Fitting a nanobody to a Hymenobacter DUF3630 family protein

How do you grip a surface where oily side chains sit beside acids and amides? Covering the oily groups releases water, but burying a polar group is costly unless it finds a new partner. That is the problem posed by this patch of helices and loops on a DUF3630 family protein from Hymenobacter.

Here is the target: MVQFFPSRWVGNQWPSIEMEPVETILFQLVLCYLADSYQFQLPPLVHTLDGCFADFELLGVEASLDLDNWSLSFACPDEAVRDQVLLTLQELPPDFFELIK

Here is the starting nanobody: ELQLVESGGGLVQAGGSLTVSCAASGRTLIGFVTGWSRQAPGKERELVAGIKLAGSTYYADSVKGRFTISRDNAKNTLYLQMNSLKPEDTAMYYCAAIIALLFPNIGDSLFDYWGQGTQVTVSG

Backbone model:
């Protein structure tokens, strides 16, 4: 099942949302859903050796959605914004993620 | 697999109203970007309306203010309410869907799933 839970990135201490399963389709769904929900332009993807990430602005703060072989996570420096985004994702019905699996 | 079936087309007089429906089966529409395209004989297909993943809508300039797209997730059905119809709205109307786009370029070539279409004819 798709899960979202709060955490914190070790490197920069940004509040984060960790996501399971770690899959490209979940990255795509989350990025596109957040862009529509918060009305930001879909950013270009930056491809890396292990995955990709997208940087954008959400609710007035910078944010990132990162996918690699080990993790899929959203992060931003503002904990209240992270918490609001977490609620947004957790309110999605299970049927929204039917394509994952 | 996702299957889309349109219905509700017909003949209507100019200035009239009509609702077309698109029933989806096999998968729920809730995780798809969905929309309506139309094609008149001898013309290219035109994307007329769409619903994004969080429910934001968009409309072609030719139909803004006259057409309303909506989705009923419980019935797994997409609707297009067409008001103030004009003869130039005469076309085959197609329901379309795609899984989320990393590089959304809203146009007919990006949709993966299509219905067979329902004919709307506006006379007068």

Every structure and binding outcome here is predicted by computer, not measured. Numbering runs sequentially along each chain, without an antibody scheme. Each mutant is compared with the parent sequence, the best design so far, and only improvements are carried forward.

Binder Ala54, in the CDR2 loop, rests against target Tyr33, Asp36 and Ser37, its backbone hydrogen-bonded to Asp36. Hypothetically, would A54H make binding worse or better? Far worse, the prediction says. No reliable placement emerges for the mutant, perhaps because a ring cannot fit where a methyl group sat.

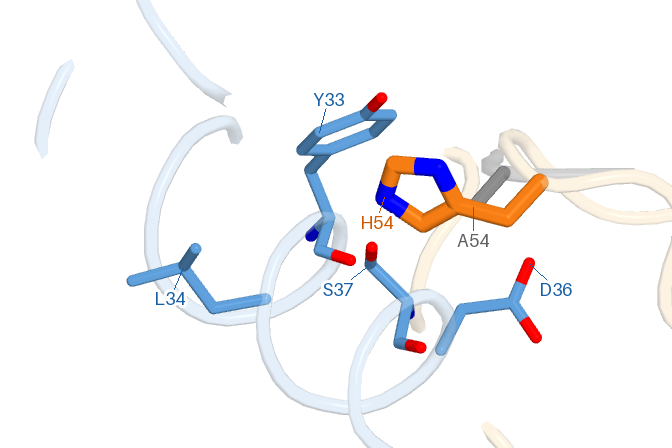
A54H is overlaid on the parent pose, with the old side chain gray, the new one orange, and target Tyr33, Leu34, Asp36 and Ser37 blue. The close-ups each come from a single predicted structure, whose polar contacts are dashed; the discussion ignores those that don't recur across predictions.

Binder Leu53 touches target Cys32, Tyr33 and Phe96, and its backbone also bonds to Asp36. Does L53W enhance binding? No, it greatly reduces predicted binding. Tryptophan keeps the other contacts but loses Phe96, suggesting that its broad ring cannot settle where leucine does.

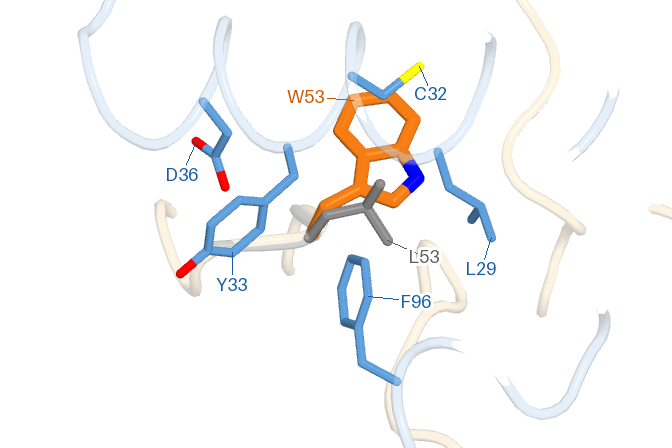
L53W is shown with target Leu29, Cys32, Tyr33, Asp36 and Phe96.

In CDR3, binder Leu101 only grazes target Cys32 and Leu42. Is complex formation favoured or disfavoured by L101P? Favoured, in the model, so the edit joins the parent sequence. Proline makes equally faint contact, which leaves the gain unexplained, although its ring may hold the loop in a useful shape.

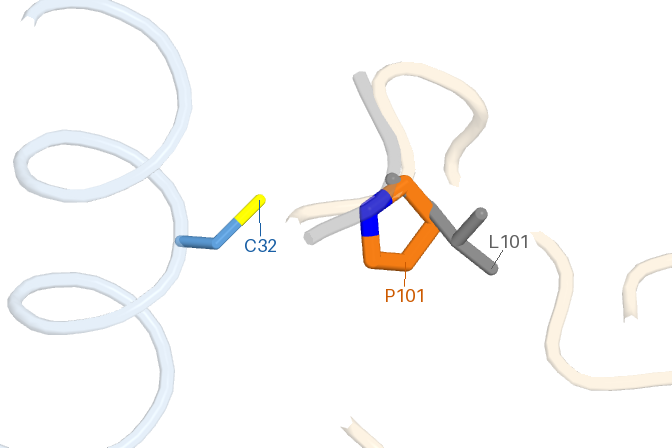
L101P is shown beside target Cys32.

Return to binder Leu53, set against target Cys32, Tyr33 and Phe96. Would L53T make binding worse or better? Far worse, by prediction. Threonine touches Cys32 and hydrogen-bonds to its backbone, but loses both aromatic partners and the Asp36 bond, while binder Thr28 leaves target Asp95. A short polar group probably cannot replace leucine's nonpolar reach.

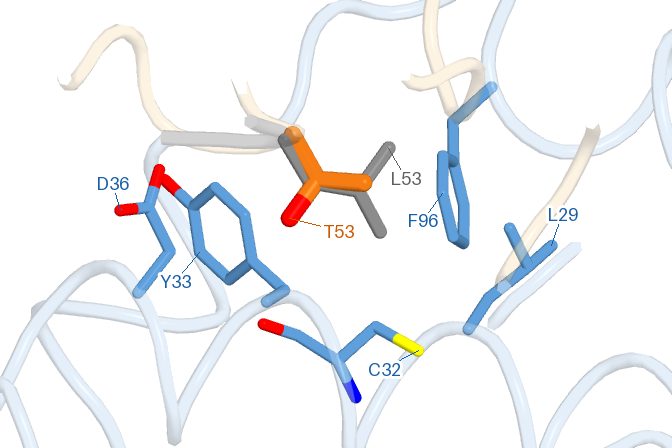
L53T is shown with target Leu29, Cys32, Tyr33, Asp36 and Phe96.

Binder Ala100 nestles against the target's helical Gln28, Leu29 and Cys32. Does A100Y enhance binding? No, it reduces modelled binding. Tyrosine finds no lasting contact, and target Glu98 trades packing with binder Thr28 for binder Arg27. The ring seems too large for alanine's niche.

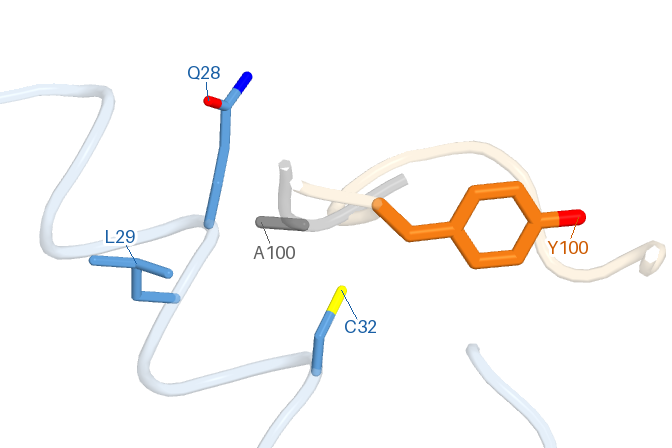
A100Y appears with target Gln28, Leu29 and Cys32.

Binder Lys52 lies against target Asp36. Is complex formation favoured or disfavoured by K52H? Strongly disfavoured, the model predicts. It offers no dependable structure to inspect, but a long, positive lysine plausibly suits this acid better than a shorter, mostly neutral histidine.

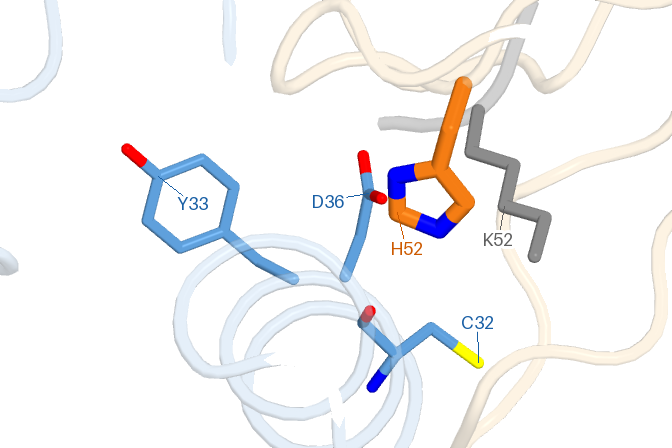
K52H is overlaid on the parent pose beside target Cys32, Tyr33 and Asp36.

Suppose binder Leu53 meets target Cys32, Tyr33 and Phe96 as its isomer. Would L53I make binding worse or better? Worse, as computed. Isoleucine retains those partners and the Asp36 bond, although binder Leu102 loses target Leu45. The local contacts do not explain the decline; branching nearer the backbone may spoil the fit.

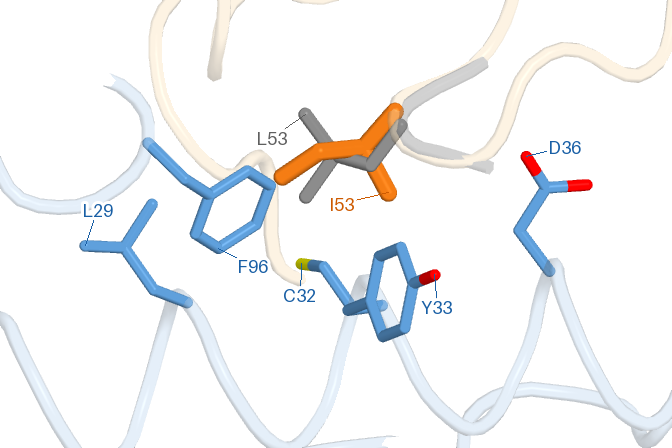
L53I appears with target Leu29, Cys32, Tyr33, Asp36 and Phe96.

Binder Gly55 hydrogen-bonds through its backbone to target Asp36. Does G55D enhance binding? No, predicted binding is about the same, and glycine stays. That bond survives, though binder Ser56 loses its backbone bond to Asp36 and its bond to target Gln39. Position 55 apparently contributes mainly through its backbone.

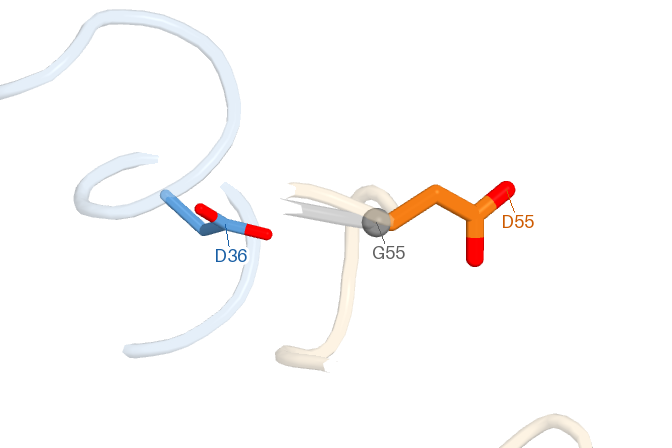
G55D is shown beside target Asp36.

Binder Pro104 merely brushes Gln41 and Leu42 in a target loop. Is complex formation favoured or disfavoured by P104N? Favoured, by prediction, and the edit is kept. Asparagine settles against both residues and hydrogen-bonds to the Leu42 backbone. Its amide probably helps by supplying a polar partner that proline's side chain cannot.

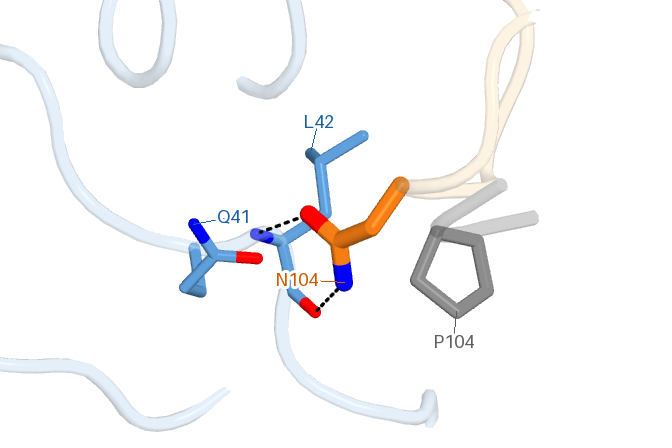
P104N appears with target Gln41 and Leu42.

Binder Pro101 has only glancing contact with target Cys32 and Leu42. Would P101R make binding worse or better? Worse, in the model. Arginine engages them no further, while binder Ile30, Ala100 and Asn104 lose target Asp95, Gln28 and Gln41, respectively. This fits the idea that proline helps position other residues.

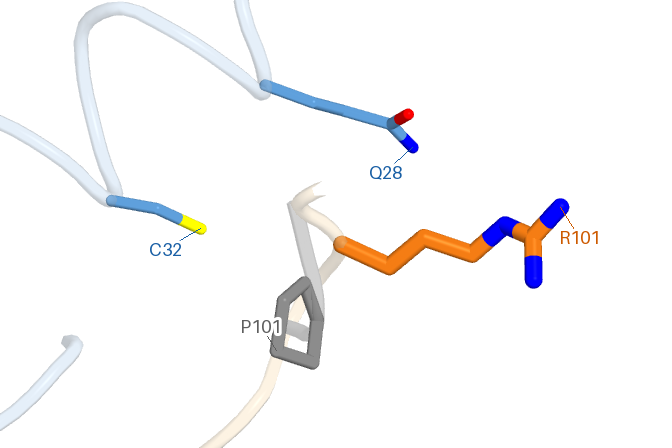
P101R is shown with target Gln28 and Cys32.

Binder Ile99, in CDR3, touches the target's Leu99. Does I99P enhance binding? No, it sharply reduces predicted binding. Proline still touches that leucine, so the contacts give no explanation. Here its constrained backbone may distort the loop.

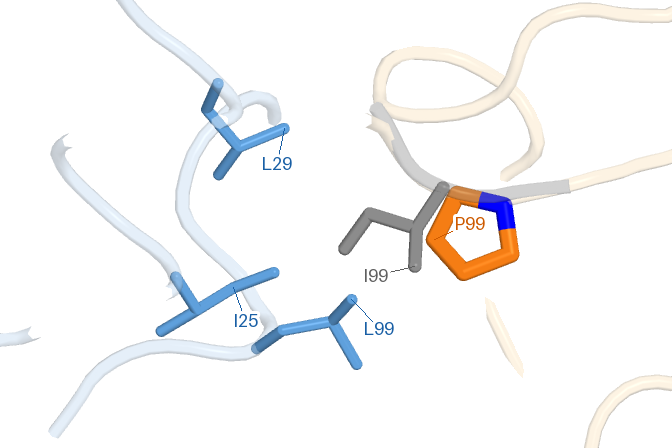
I99P appears with target Ile25, Leu29 and Leu99.

In CDR1, binder Gly31 hardly reaches target Leu29 and Phe96. Is complex formation favoured or disfavoured by G31A? Favoured, as modelled, and alanine enters the parent sequence. It meets Phe96, while binder Ala100 gains a backbone hydrogen bond to target Gln28 and binder Leu102 reaches target Leu31. The added methyl likely fills a small hydrophobic gap.

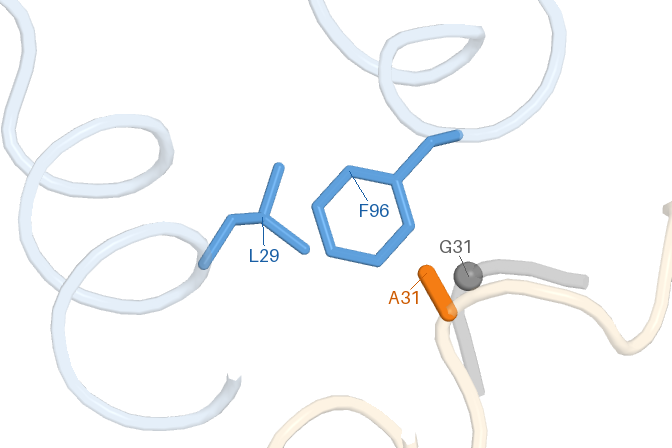
G31A is shown with target Leu29 and Phe96.

Consider binder Ile99 again, leaning on target Leu99. Would I99F make binding worse or better? Better, the model predicts, and we carry it forward. Phenylalanine keeps that contact and adds target Ile25, Gln28 and Leu29, while binder Leu102 gains target Cys32. The ring appears to span a largely nonpolar surface between helix and loop.

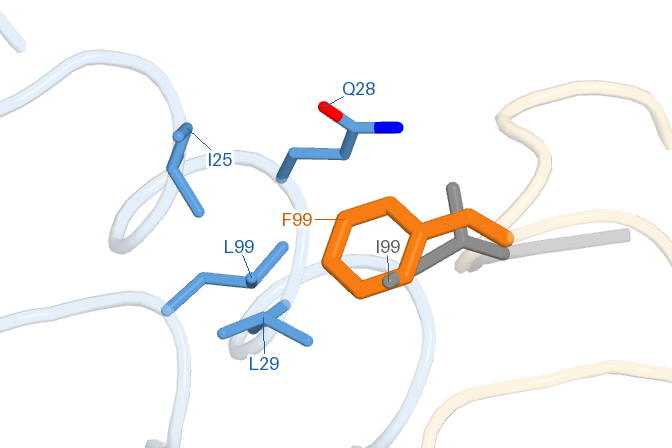
I99F appears with target Ile25, Gln28, Leu29 and Leu99.

Binder Leu53 still sits among target Cys32, Tyr33 and Phe96. Does L53H enhance binding? No, computed binding falls steeply. Histidine keeps leucine's contacts and binder Phe32 gains target Leu99, but binder Phe99 loses target Gln28, and binder Ala100 loses its Gln28 bond and Cys32 contact. A polar ring may suit this hydrophobic spot poorly and unsettle CDR3.

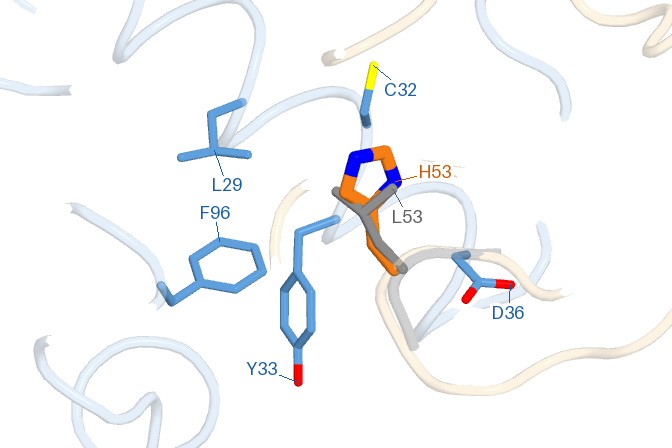
L53H is shown with target Leu29, Cys32, Tyr33, Asp36 and Phe96.

Binder Thr28 lies against target Glu98, hydrogen-bonding through both backbone and side chain. Is complex formation favoured or disfavoured by T28H? Disfavoured, by prediction. Histidine abandons Glu98 for target Asp95, Phe96 and Ile100, bonding to the Asp95 backbone. Binder Gly26 and Ile30 gain target Ile100 and Leu92, respectively, but Ile30 loses Asp95, and both it and binder Ala31 lose Phe96. Rearranging CDR1 seems to cost more than it returns.

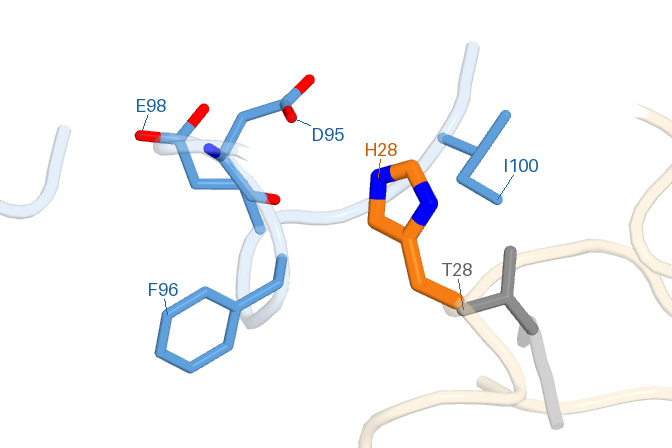
T28H appears with target Asp95, Phe96, Glu98 and Ile100.

Binder Phe99 covers target Ile25, Gln28, Leu29 and Leu99. Would F99V make binding worse or better? Worse, as modelled. Valine retains only Leu99; binder Ala100 also loses its Gln28 bond, and binder Leu102 loses target Cys32. Being hydrophobic is apparently insufficient without the length to reach the helix.

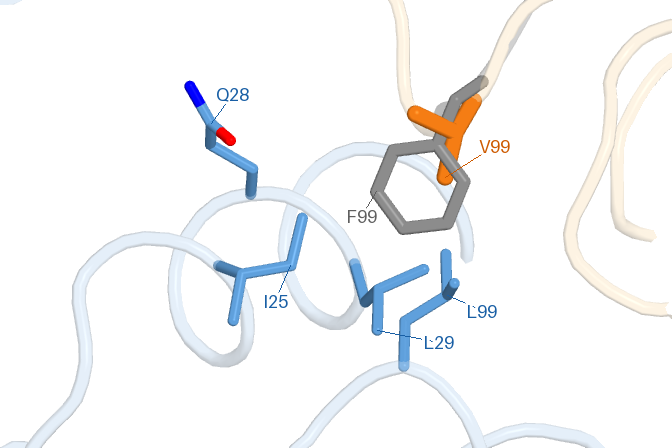
F99V is shown with target Ile25, Gln28, Leu29 and Leu99.

Back in CDR1, binder Thr28 holds target Glu98. Does T28S enhance binding? No, predicted binding is essentially unaltered, and threonine stays. Serine keeps only the backbone bond. Since histidine loses that bond too, it may matter more than the side-chain contacts.

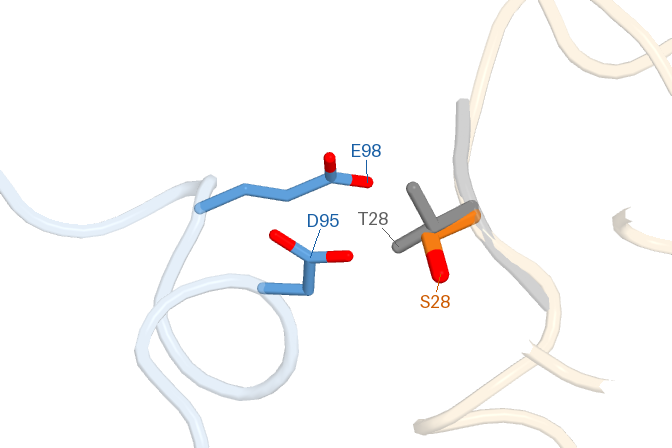
T28S appears with target Asp95 and Glu98.

Binder Ala100 contacts target Gln28, Leu29 and Cys32, its backbone bonded to Gln28. Is complex formation favoured or disfavoured by A100V? Disfavoured, in the prediction. Valine keeps the packing but loses the bond, and binder Leu53, Phe99 and Leu102 lose target Phe96, Gln28 and Leu31, respectively. As with tyrosine, extra bulk probably prevents a close approach.

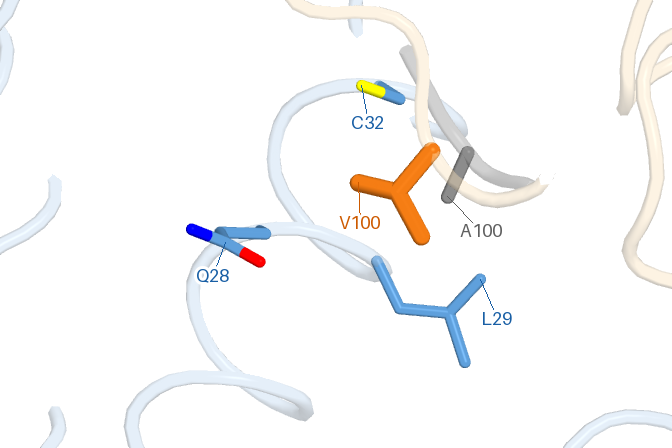
A100V is shown with target Gln28, Leu29 and Cys32.

The best design overall carries G31A/I99F/L101P/P104N. It is predicted to bind far better than the start, with a confidently modelled interface.

Here is its sequence: ELQLVESGGGLVQAGGSLTVSCAASGRTLIAFVTGWSRQAPGKERELVAGIKLAGSTYYADSVKGRFTISRDNAKNTLYLQMNSLKPEDTAMYYCAAIFAPLFNNIGDSLFDYWGQGTQVTVSG

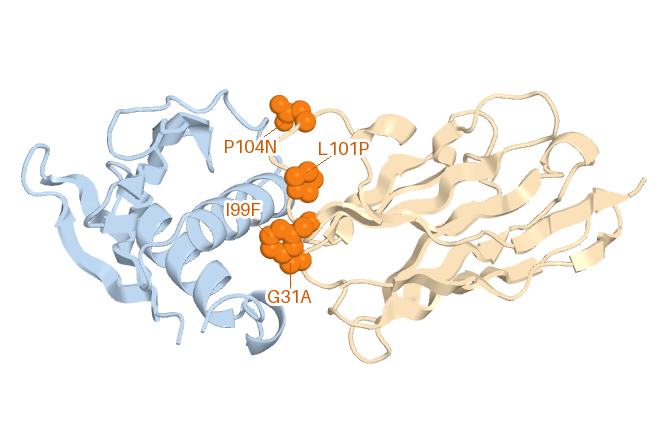
The whole final complex shows the target in pale blue and the binder in pale orange, with side chains that differ from the start as orange spheres.

So what does this target want from a binder? On its hydrophobic surface, the predictions favour carefully sized side chains: leucine at binder position 53 against target Cys32, Tyr33 and Phe96, alanine at 31 beside Phe96, an aromatic ring at 99 reaching target Ile25 and Leu29, and a small alanine at 100 against the helix. Proline is preferred at 101, perhaps for loop shape.

For the polar groups, they favour binder Lys52, a small Ala54 and the CDR2 backbone around target Asp36, threonine or serine at 28 with a backbone bond to target Glu98, and asparagine at 104 bonding to the backbone of target Leu42. They argue against bulk at binder positions 54 and 100, histidine at 28 or 52, arginine at 101, proline or valine at 99, and replacing Leu53, even with its isomer.